The target was a HigA family addiction module antidote protein from Pseudomonadota: MSKSQTTTKGHLTTRTVRRIRPHPGEVLREECLLPLGMSARQLAQILGVPHNRISDLAREKRAMTADTALRLAQHLGTTAQFWLNLQTSHDLSKAEAATDYSRIPRRAA

The starting binder was a nanobody of 121 residues: DVQLVESGGGLVQPGGSLRLSCAASGFTISSYSMGWFRQAPGKEREFIGAISPSGSNTYYEVSEKGRFTISRDNSKNTLYLQMNSLRPEDTAVYYCAAAKLLYSLFKAEYWGQGTLVTVSS

Predicted complex (target, then binder):
Amino acid sequence: MSKSQTTTKGHLTTRTVRRIRPHPGEVLREECLLPLGMSARQLAQILGVPHNRISDLAREKRAMTADTALRLAQHLGTTAQFWLNLQTSHDLSKAEAATDYSRIPRRAA
Amino acid sequence: DVQLVESGGGLVQPGGSLRLSCAASGFTISSYSMGWFRQAPGKEREFIGAISPSGSNTYYEVSEKGRFTISRDNSKNTLYLQMNSLRPEDTAVYYCAAAKLLYSLFKAEYWGQGTLVTVSS
């Protein structure tokens, strides 16, 4: 409870415990593949995509794309936007951890 | 016997804050992923965010930009949504949901009846 979740390069505050938001591959592994007892290869066959698209995504070596998100949404019953938002959250948090964008001047309204 | 009941909604001015609660009865939330959704008049229900059974992981819709914080207190069997910097576009009925798996929240077995949040000047 008392442990700070603030990182050295990131947000002034975090909402739970992390500065960098999870890659969609982590969510795919931990919330889908593992609980279903399903391999990345099996999922790729179901989705009709090359094996390495799903295995690289699950290993966080490939970004979530619209095509993959739409196929996952169809199979799992989520929205495609759910998967794309995970990618966007990950990318934004990672960028903000690496660079201070607040020094860019705000344009006058 | 199984219920999720949201509370804490109401009328608030733009820029204001509200904390919503979702109390569970008839089951223990500690082994469930929990989520918040909302539905504005004439729009489809949209995902706000979710929290893992232990509370160690949260997932948020990007458009919220850190204004909303999801937390849970498993000892009180209750889920929370803290909403800050509220805007008129946040006006909606807010629902909580429970599912064993994160992705299953989109077709969750347990849903609350909703609490209305109105943000207007």
């Amino acid at each position: 409870m008392s442990k700070s979740q603030t990182t050295t390069k990131g947000h002034l505050t975090t909402r739970t415990v992390r500065r960098i938001r999870p890659h969609p591959g982590e969510v795919l592994r931990e919330e889908c593949l593992l609980p279903l007892g399903m391999s990345a290869r099996q999922l790729a066959q179901i989705l009709g995509v090359p094996h390495n698209r799903i295995s690289d995504l699950a290993r966080e070596k490939r970004a979530m794309t619209a095509d993959t998100a739409l196929r996952l949404a169809q199979h799992l019953g989520t929205t495609a936007q759910f998967w794309l938002n995970l990618q966007t959250s990950h990318d934004l948090s990672k960028a903000e951890a690496a660079t201070d964008y607040s020094r860019i001047p705000r344009r006058a309204a | 016997d199984v219920q999720l009941v949201e509370s804490g909604g109401g009328l608030v001015q733009p820029g204001g804050s509200l904390r919503l609660s979702c109390a569970a009865s008839g089951f223990t939330i500690s082994s469930y992923s929990m989520g918040w959704f909302r539905q504005a008049p004439g729009k489809e229900r949209e995902f706000i965010g979710a929290i893992s059974p232990s509370g160690s992981n949260t997932y948020y819709e990007v458009s919220e930009k850190g204004r909303f914080t999801i937390s849970r207190d498993n000892s009180k069997n209750t889920l929370y949504l803290q909403m800050n910097s509220l805007r008129p576009e946040d006006t909606a009925v807010y629902y909580c949901a429970a599912a064993k798996l994160l992705y299953s929240l989109f077709k969750a077995e347990y849903w609350g009846q909703g609490t209305l949040v109105t943000v207007s000047s």

The site was largely helical, with hydrophobic target residues such as V27, P35, L76 and F82, the acidic E31, and a loop from G77 to T79. The binder met it with L101, L102, Y103 and F106 from CDR3, Y59 from CDR2, and the framework residues F47, E61 and V62. Numbering runs sequentially along each chain, not by an antibody scheme. All the structures and outcomes here were predictions, and none was tested experimentally.

We began with three substitutions in the binder: L to N at position 102, Y to N at 103 and F to Q at 106. Between them, the old residues touched target E31, C32, L76, T78, T79 and F82. The change greatly decreased predicted affinity. No reliable pose emerged, probably because three small amides could not replace so much hydrophobic surface.

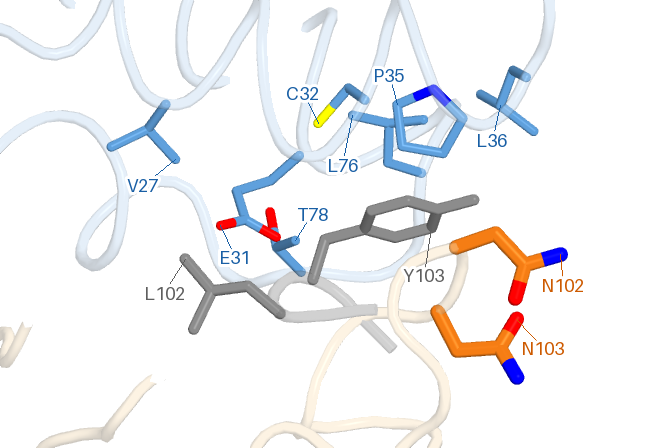
L to N at 102 and Y to N at 103 are overlaid on the earlier pose near target E31, C32 and L76, with old side chains gray, new ones orange and target residues blue. Dashes in these pictures mark polar contacts in a single prediction; the text goes by what most predictions agree on, which may be fewer bonds.

Next came K to R at position 107, where lysine grazed target G77. Variant and running best were predicted to bind about equally, so the lysine stayed. Arginine only brushed target L76 and G77, apparently adding little, while the pose shifted and binder V62 left target T88 and S89.

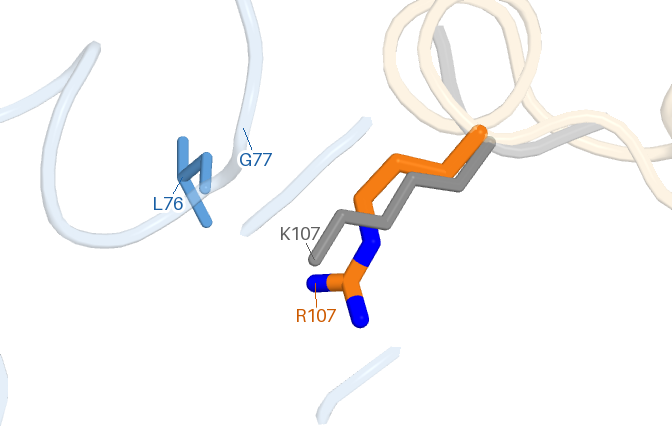
K to R at 107 is shown near target L76 and G77, with the old binder laid onto the new pose.

The following step was F to Y at position 106, whose ring lay against target T78, T79 and F82. Taken on its own, this appeared to disfavor binding in the model. The variant could not be placed with confidence; perhaps the added hydroxyl was awkward to accommodate.

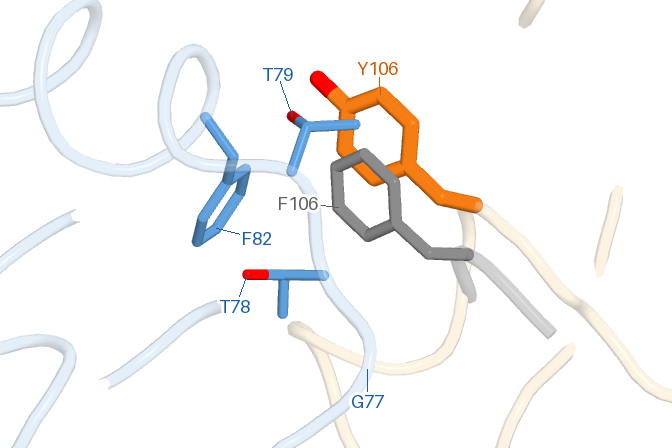
F to Y at 106 is shown beside target T78, T79 and F82.

Then came N to D at position 57, Y to I at 59 and L to K at 101. The asparagine skimmed target R18, the tyrosine rested on target P22 and V27, and the leucine on target P35. The prediction was a looser binder than the running best. Its pose was uncertain, and either lost packing or the new charges could have been responsible.

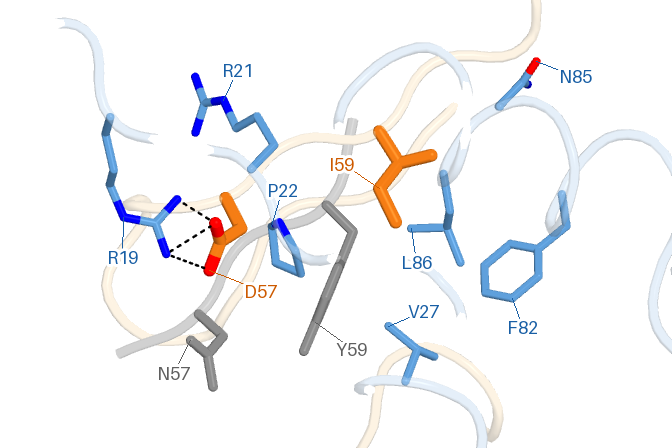
Y to I at 59 and N to D at 57 are shown near target R21, P22 and V27.

Another step made L to S at position 101, replacing the leucine against target P35. The model suggested lower affinity than before. It offered no dependable pose, but a small polar serine would plausibly cover a proline ring less well.

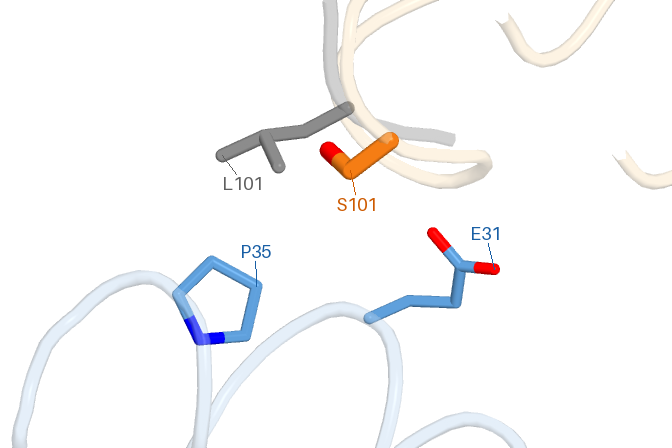
L to S at 101 is shown beside target E31 and P35.

With Y to R at position 59, the ring touching target P22 and V27 gave way to a flexible cation. Once this was in place, the binder was expected to hold far more loosely. The model settled on no clear arrangement, and charge was probably a poor match for those nonpolar partners.

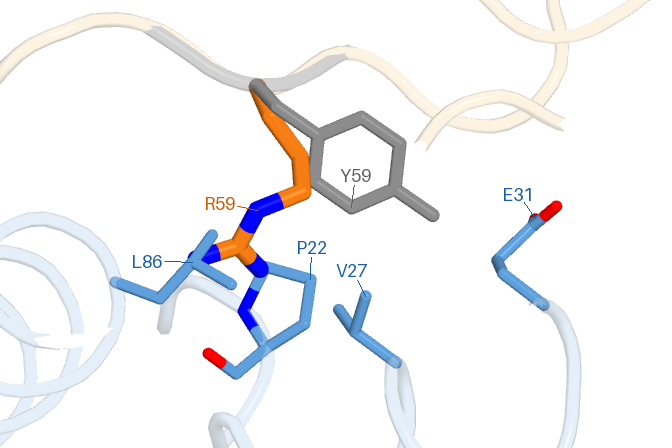
Y to R at 59 is overlaid on the earlier pose near target P22, V27, E31 and L86.

Next were L to I at position 101, L to N at 102 and F to N at 106, where the old residues together met target E31, P35, T78, T79 and F82. The change sharply decreased computed affinity. No trustworthy pose remained. As in the first step, amides had replaced hydrophobic residues at 102 and 106, a likely cause, though no substitution was isolated.

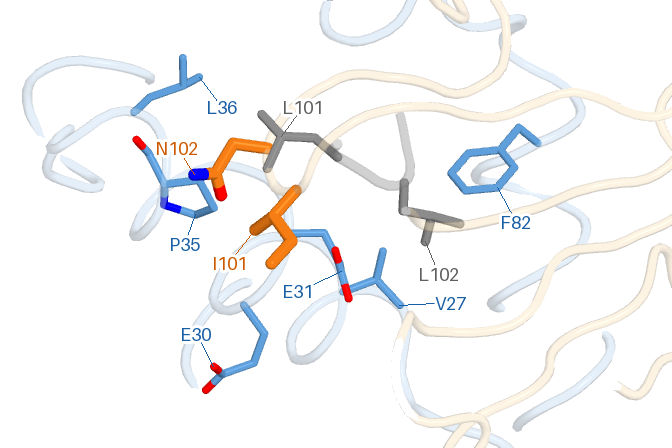
L to I at 101 and L to N at 102 are overlaid on the earlier pose near target E31, P35 and F82.

Still on the starting design came Y to V at position 103, S to M at 104 and K to R at 107. The tyrosine lay on target E31, C32 and L76, the serine had no steady partner, and the lysine grazed target G77. This variant was predicted to bind tighter, and it became the running best. In a shifted pose, valine met target T78 and W83, methionine brushed target L76, and arginine lay against target G77 and hydrogen-bonded to the backbone of L76. Binder L101 also reached target L36. Since arginine alone had been neutral, the gain presumably needed at least one of its companions, perhaps to reseat the loop.

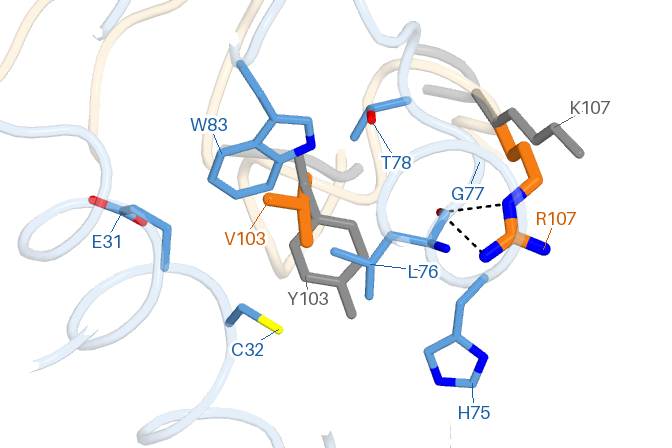
Y to V at 103 and K to R at 107 are shown among target L76, G77, T78 and W83.

On that background came F to L at position 106, where the ring still touched target T78, T79 and F82. By itself, this appeared to weaken modelled binding. Leucine only skimmed target G77 and T79. As the pose moved, binder V103 replaced L102 against target F82, and binder N57 gained a hydrogen bond to target E31. Neither seemed to make up for the broad aromatic face.

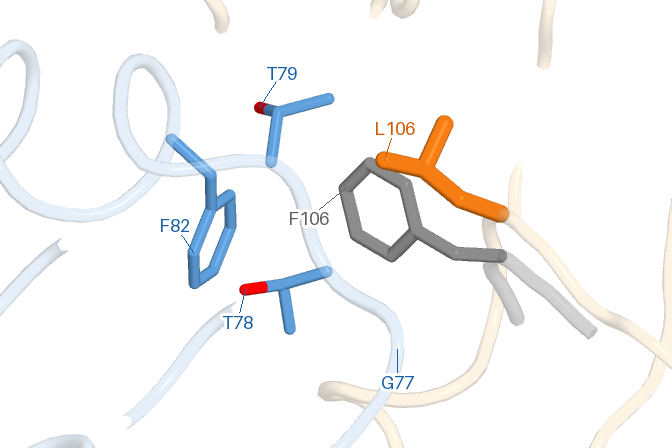
F to L at 106 is shown beside target G77, T79 and F82.

Then came Y to E at position 59. By now the tyrosine touched target P22, V27, E31 and L86, with a hydrogen bond to E31. The computed result was a looser binder than the running best. Glutamate kept target L86 and formed a salt bridge with target R21, and CDR3 gained contacts too, but the ring's packing and hydrogen bond were apparently worth more.

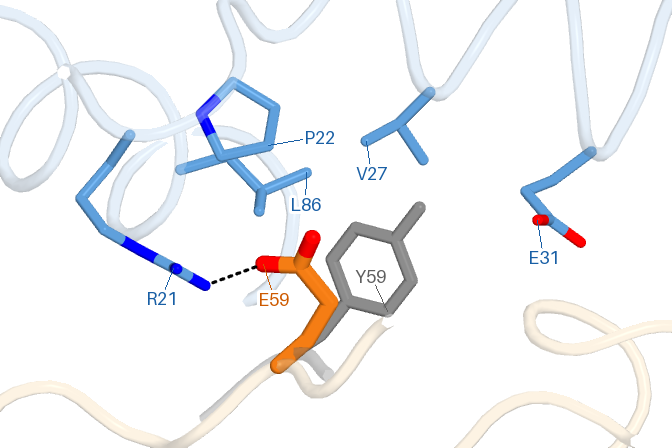
Y to E at 59 is shown among target R21, V27, E31 and L86.

The next substitution was L to H at position 102, which sat against target E31 and F82. The model put affinity far lower than before. With no convincing pose to inspect, we can only infer that a polar, rigid ring fitted this spot poorly.

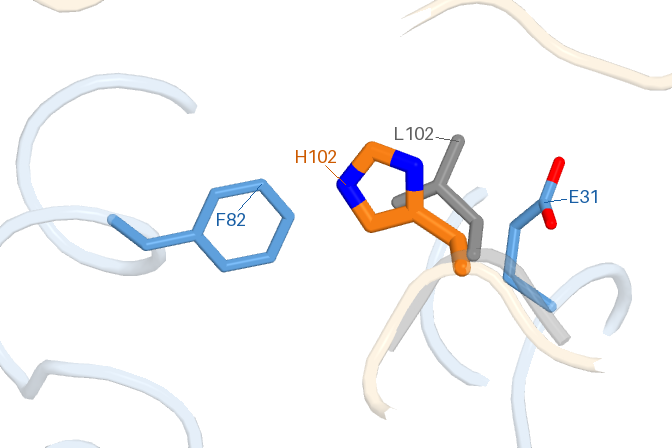
L to H at 102 is shown beside target E31 and F82.

Another step combined Y to H at position 59, F to Q at 106 and R to N at 107. These residues had engaged the target around V27 and E31, around T78 and F82, and at L76 and G77, respectively. With all three replaced, the binder was predicted to bind much more loosely. Its placement was unresolved, plausibly because several anchors were disturbed at once.

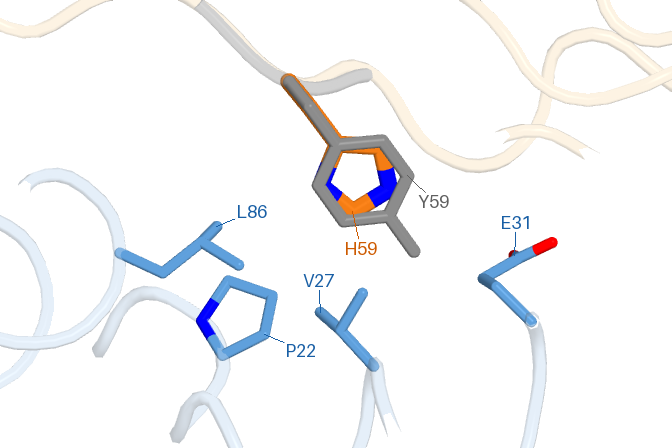
Y to H at 59 is overlaid on the earlier pose near target P22, V27, E31 and L86.

Then came L to I at position 101, where leucine touched target P35 and L36. This change increased predicted affinity and was carried forward. Isoleucine kept both partners, while the pose shifted and binder V103 gained target L76. Moving the branch nearer the backbone may have seated the loop better. The earlier loss with a triple containing this substitution had therefore probably come from its companions.

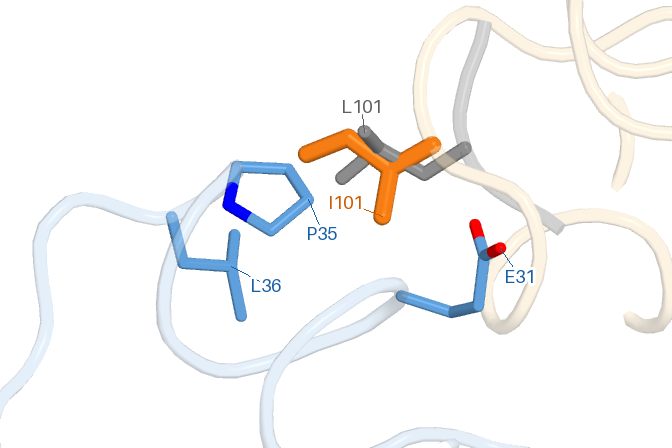
L to I at 101 is shown beside target E31, P35 and L36.

In CDR1 and CDR2 came I to F at position 29, S to D at 31 and S to Y at 56, none of which had a steady target contact. Variant and running best were expected to bind about the same, and the substitutions were not kept. Tyrosine reached target K3, outside the main site, and the other two stayed uninvolved, which probably explained the indifference.

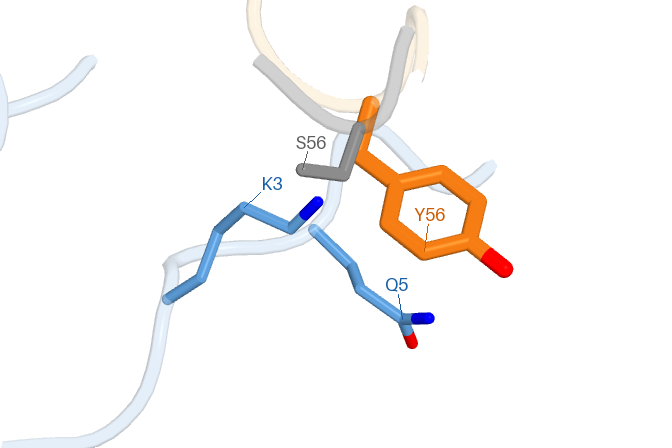
S to Y at 56 is shown beside target K3 and Q5.

Next were S to T at position 33, S to G at 56 and I to G at 101. Neither serine had a regular partner, while isoleucine covered target P35 and L36. Together, these appeared to disfavor predicted binding strongly. Binder T33 and G101 merely grazed target E31, binder G56 made no lasting contact, and the shifted pose took binder Y59 off target V27. Removing the side chain at 101 was the likeliest cause, though it was not isolated here.

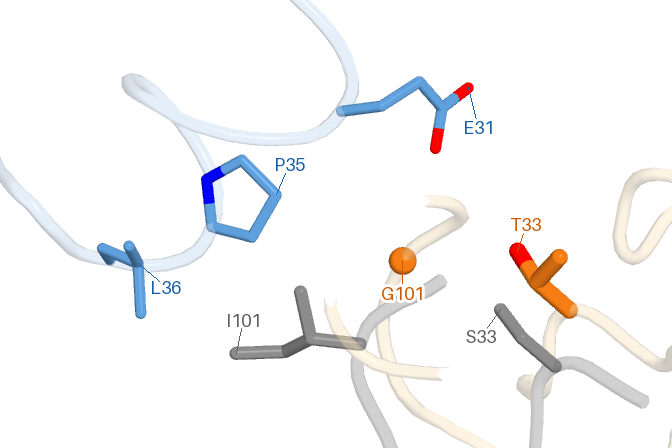
I to G at 101 and S to T at 33 are shown near target E31, P35 and L36.

Then came L to V at position 102, where leucine now rested on target E31. The prediction was a far looser binder than the running best. Valine still touched that glutamate, but the pose moved and binder V103 lost target E31 and L76. The shorter, beta-branched side chain may have unseated its neighbor.

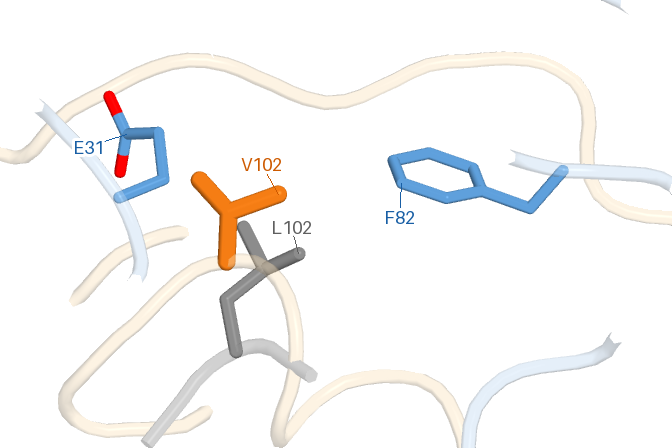
L to V at 102 is shown beside target E31 and F82.

Another step made F to W at position 106, again replacing the ring on target T78, T79 and F82. The model suggested higher affinity than before, and this became the running best. Tryptophan covered target G77, T78 and F82, and binder R107 gained a hydrogen bond to the backbone of target H75. The indole probably suited this loop by offering more flat surface, whereas tyrosine had added only a polar tip.

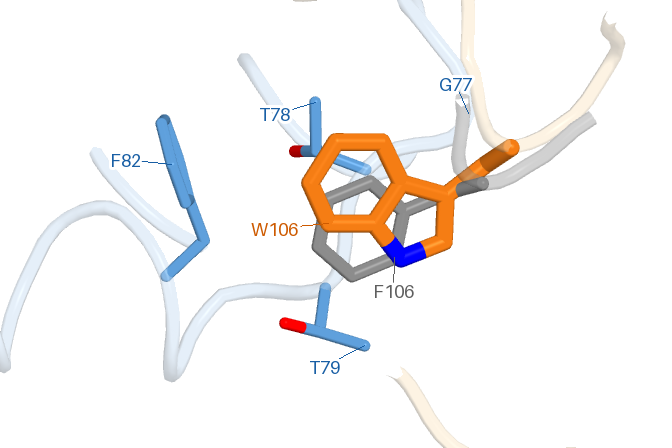
F to W at 106 is shown beside target G77, T78 and F82.

Next came T to H at position 58, V to L at 103 and W to T at 106. Threonine had no steady partner, valine touched target E31, C32, L76 and W83, and tryptophan covered target G77, T78 and F82. With these in place, the binder was predicted to hold more loosely. Histidine stayed uninvolved, leucine added target T78 and F82, and the new threonine hydrogen-bonded to the backbone of target G77. The pose shifted, with binder N57 gaining a hydrogen bond to target E30 and binder E61 losing its own to target N85. Losing the indole may have outweighed the gains, though the three effects could not be separated.

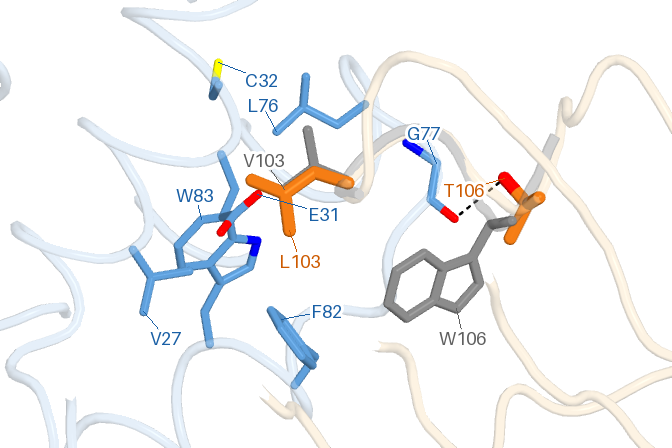
V to L at 103 and W to T at 106 are shown among target L76, G77, F82 and W83.

The best design overall carried I101, V103, M104, W106 and R107. It had a confidently modelled interface and was predicted to bind far better than the start. Its sequence was: DVQLVESGGGLVQPGGSLRLSCAASGFTISSYSMGWFRQAPGKEREFIGAISPSGSNTYYEVSEKGRFTISRDNSKNTLYLQMNSLRPEDTAVYYCAAAKILVMLWRAEYWGQGTLVTVSS

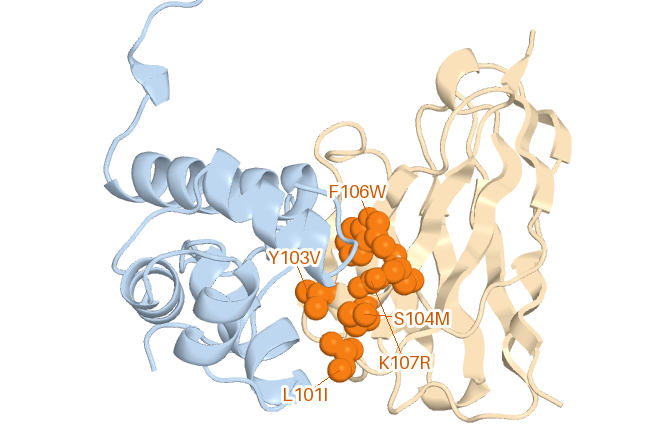
The whole final complex is shown with the target pale blue, the binder pale orange and the side chains that differ from the start as orange spheres.

So what did this target want from a binder? The predictions favored a hydrophobic CDR3 of quite particular shape: isoleucine at 101 against target P35 and L36, leucine at 102 against target E31, and tryptophan at 106 across target G77, T78 and F82. Valine at 103, among target C32, L76 and W83, and arginine at 107, bonding to the target backbone at H75 and L76, were favored as a package with methionine at 104. Outside that loop, the predictions favored tyrosine at 59, which both packed and hydrogen-bonded to target E31. Binder F47, E61 and V62 met target F82 and N85, but were never varied.

The things to avoid, by the same predictions, were charge at 59, small or polar residues at 101, histidine or valine at 102, and leucine or tyrosine at 106. A new salt bridge or hydrogen bond did not appear to repay the loss of a well-fitted aromatic ring.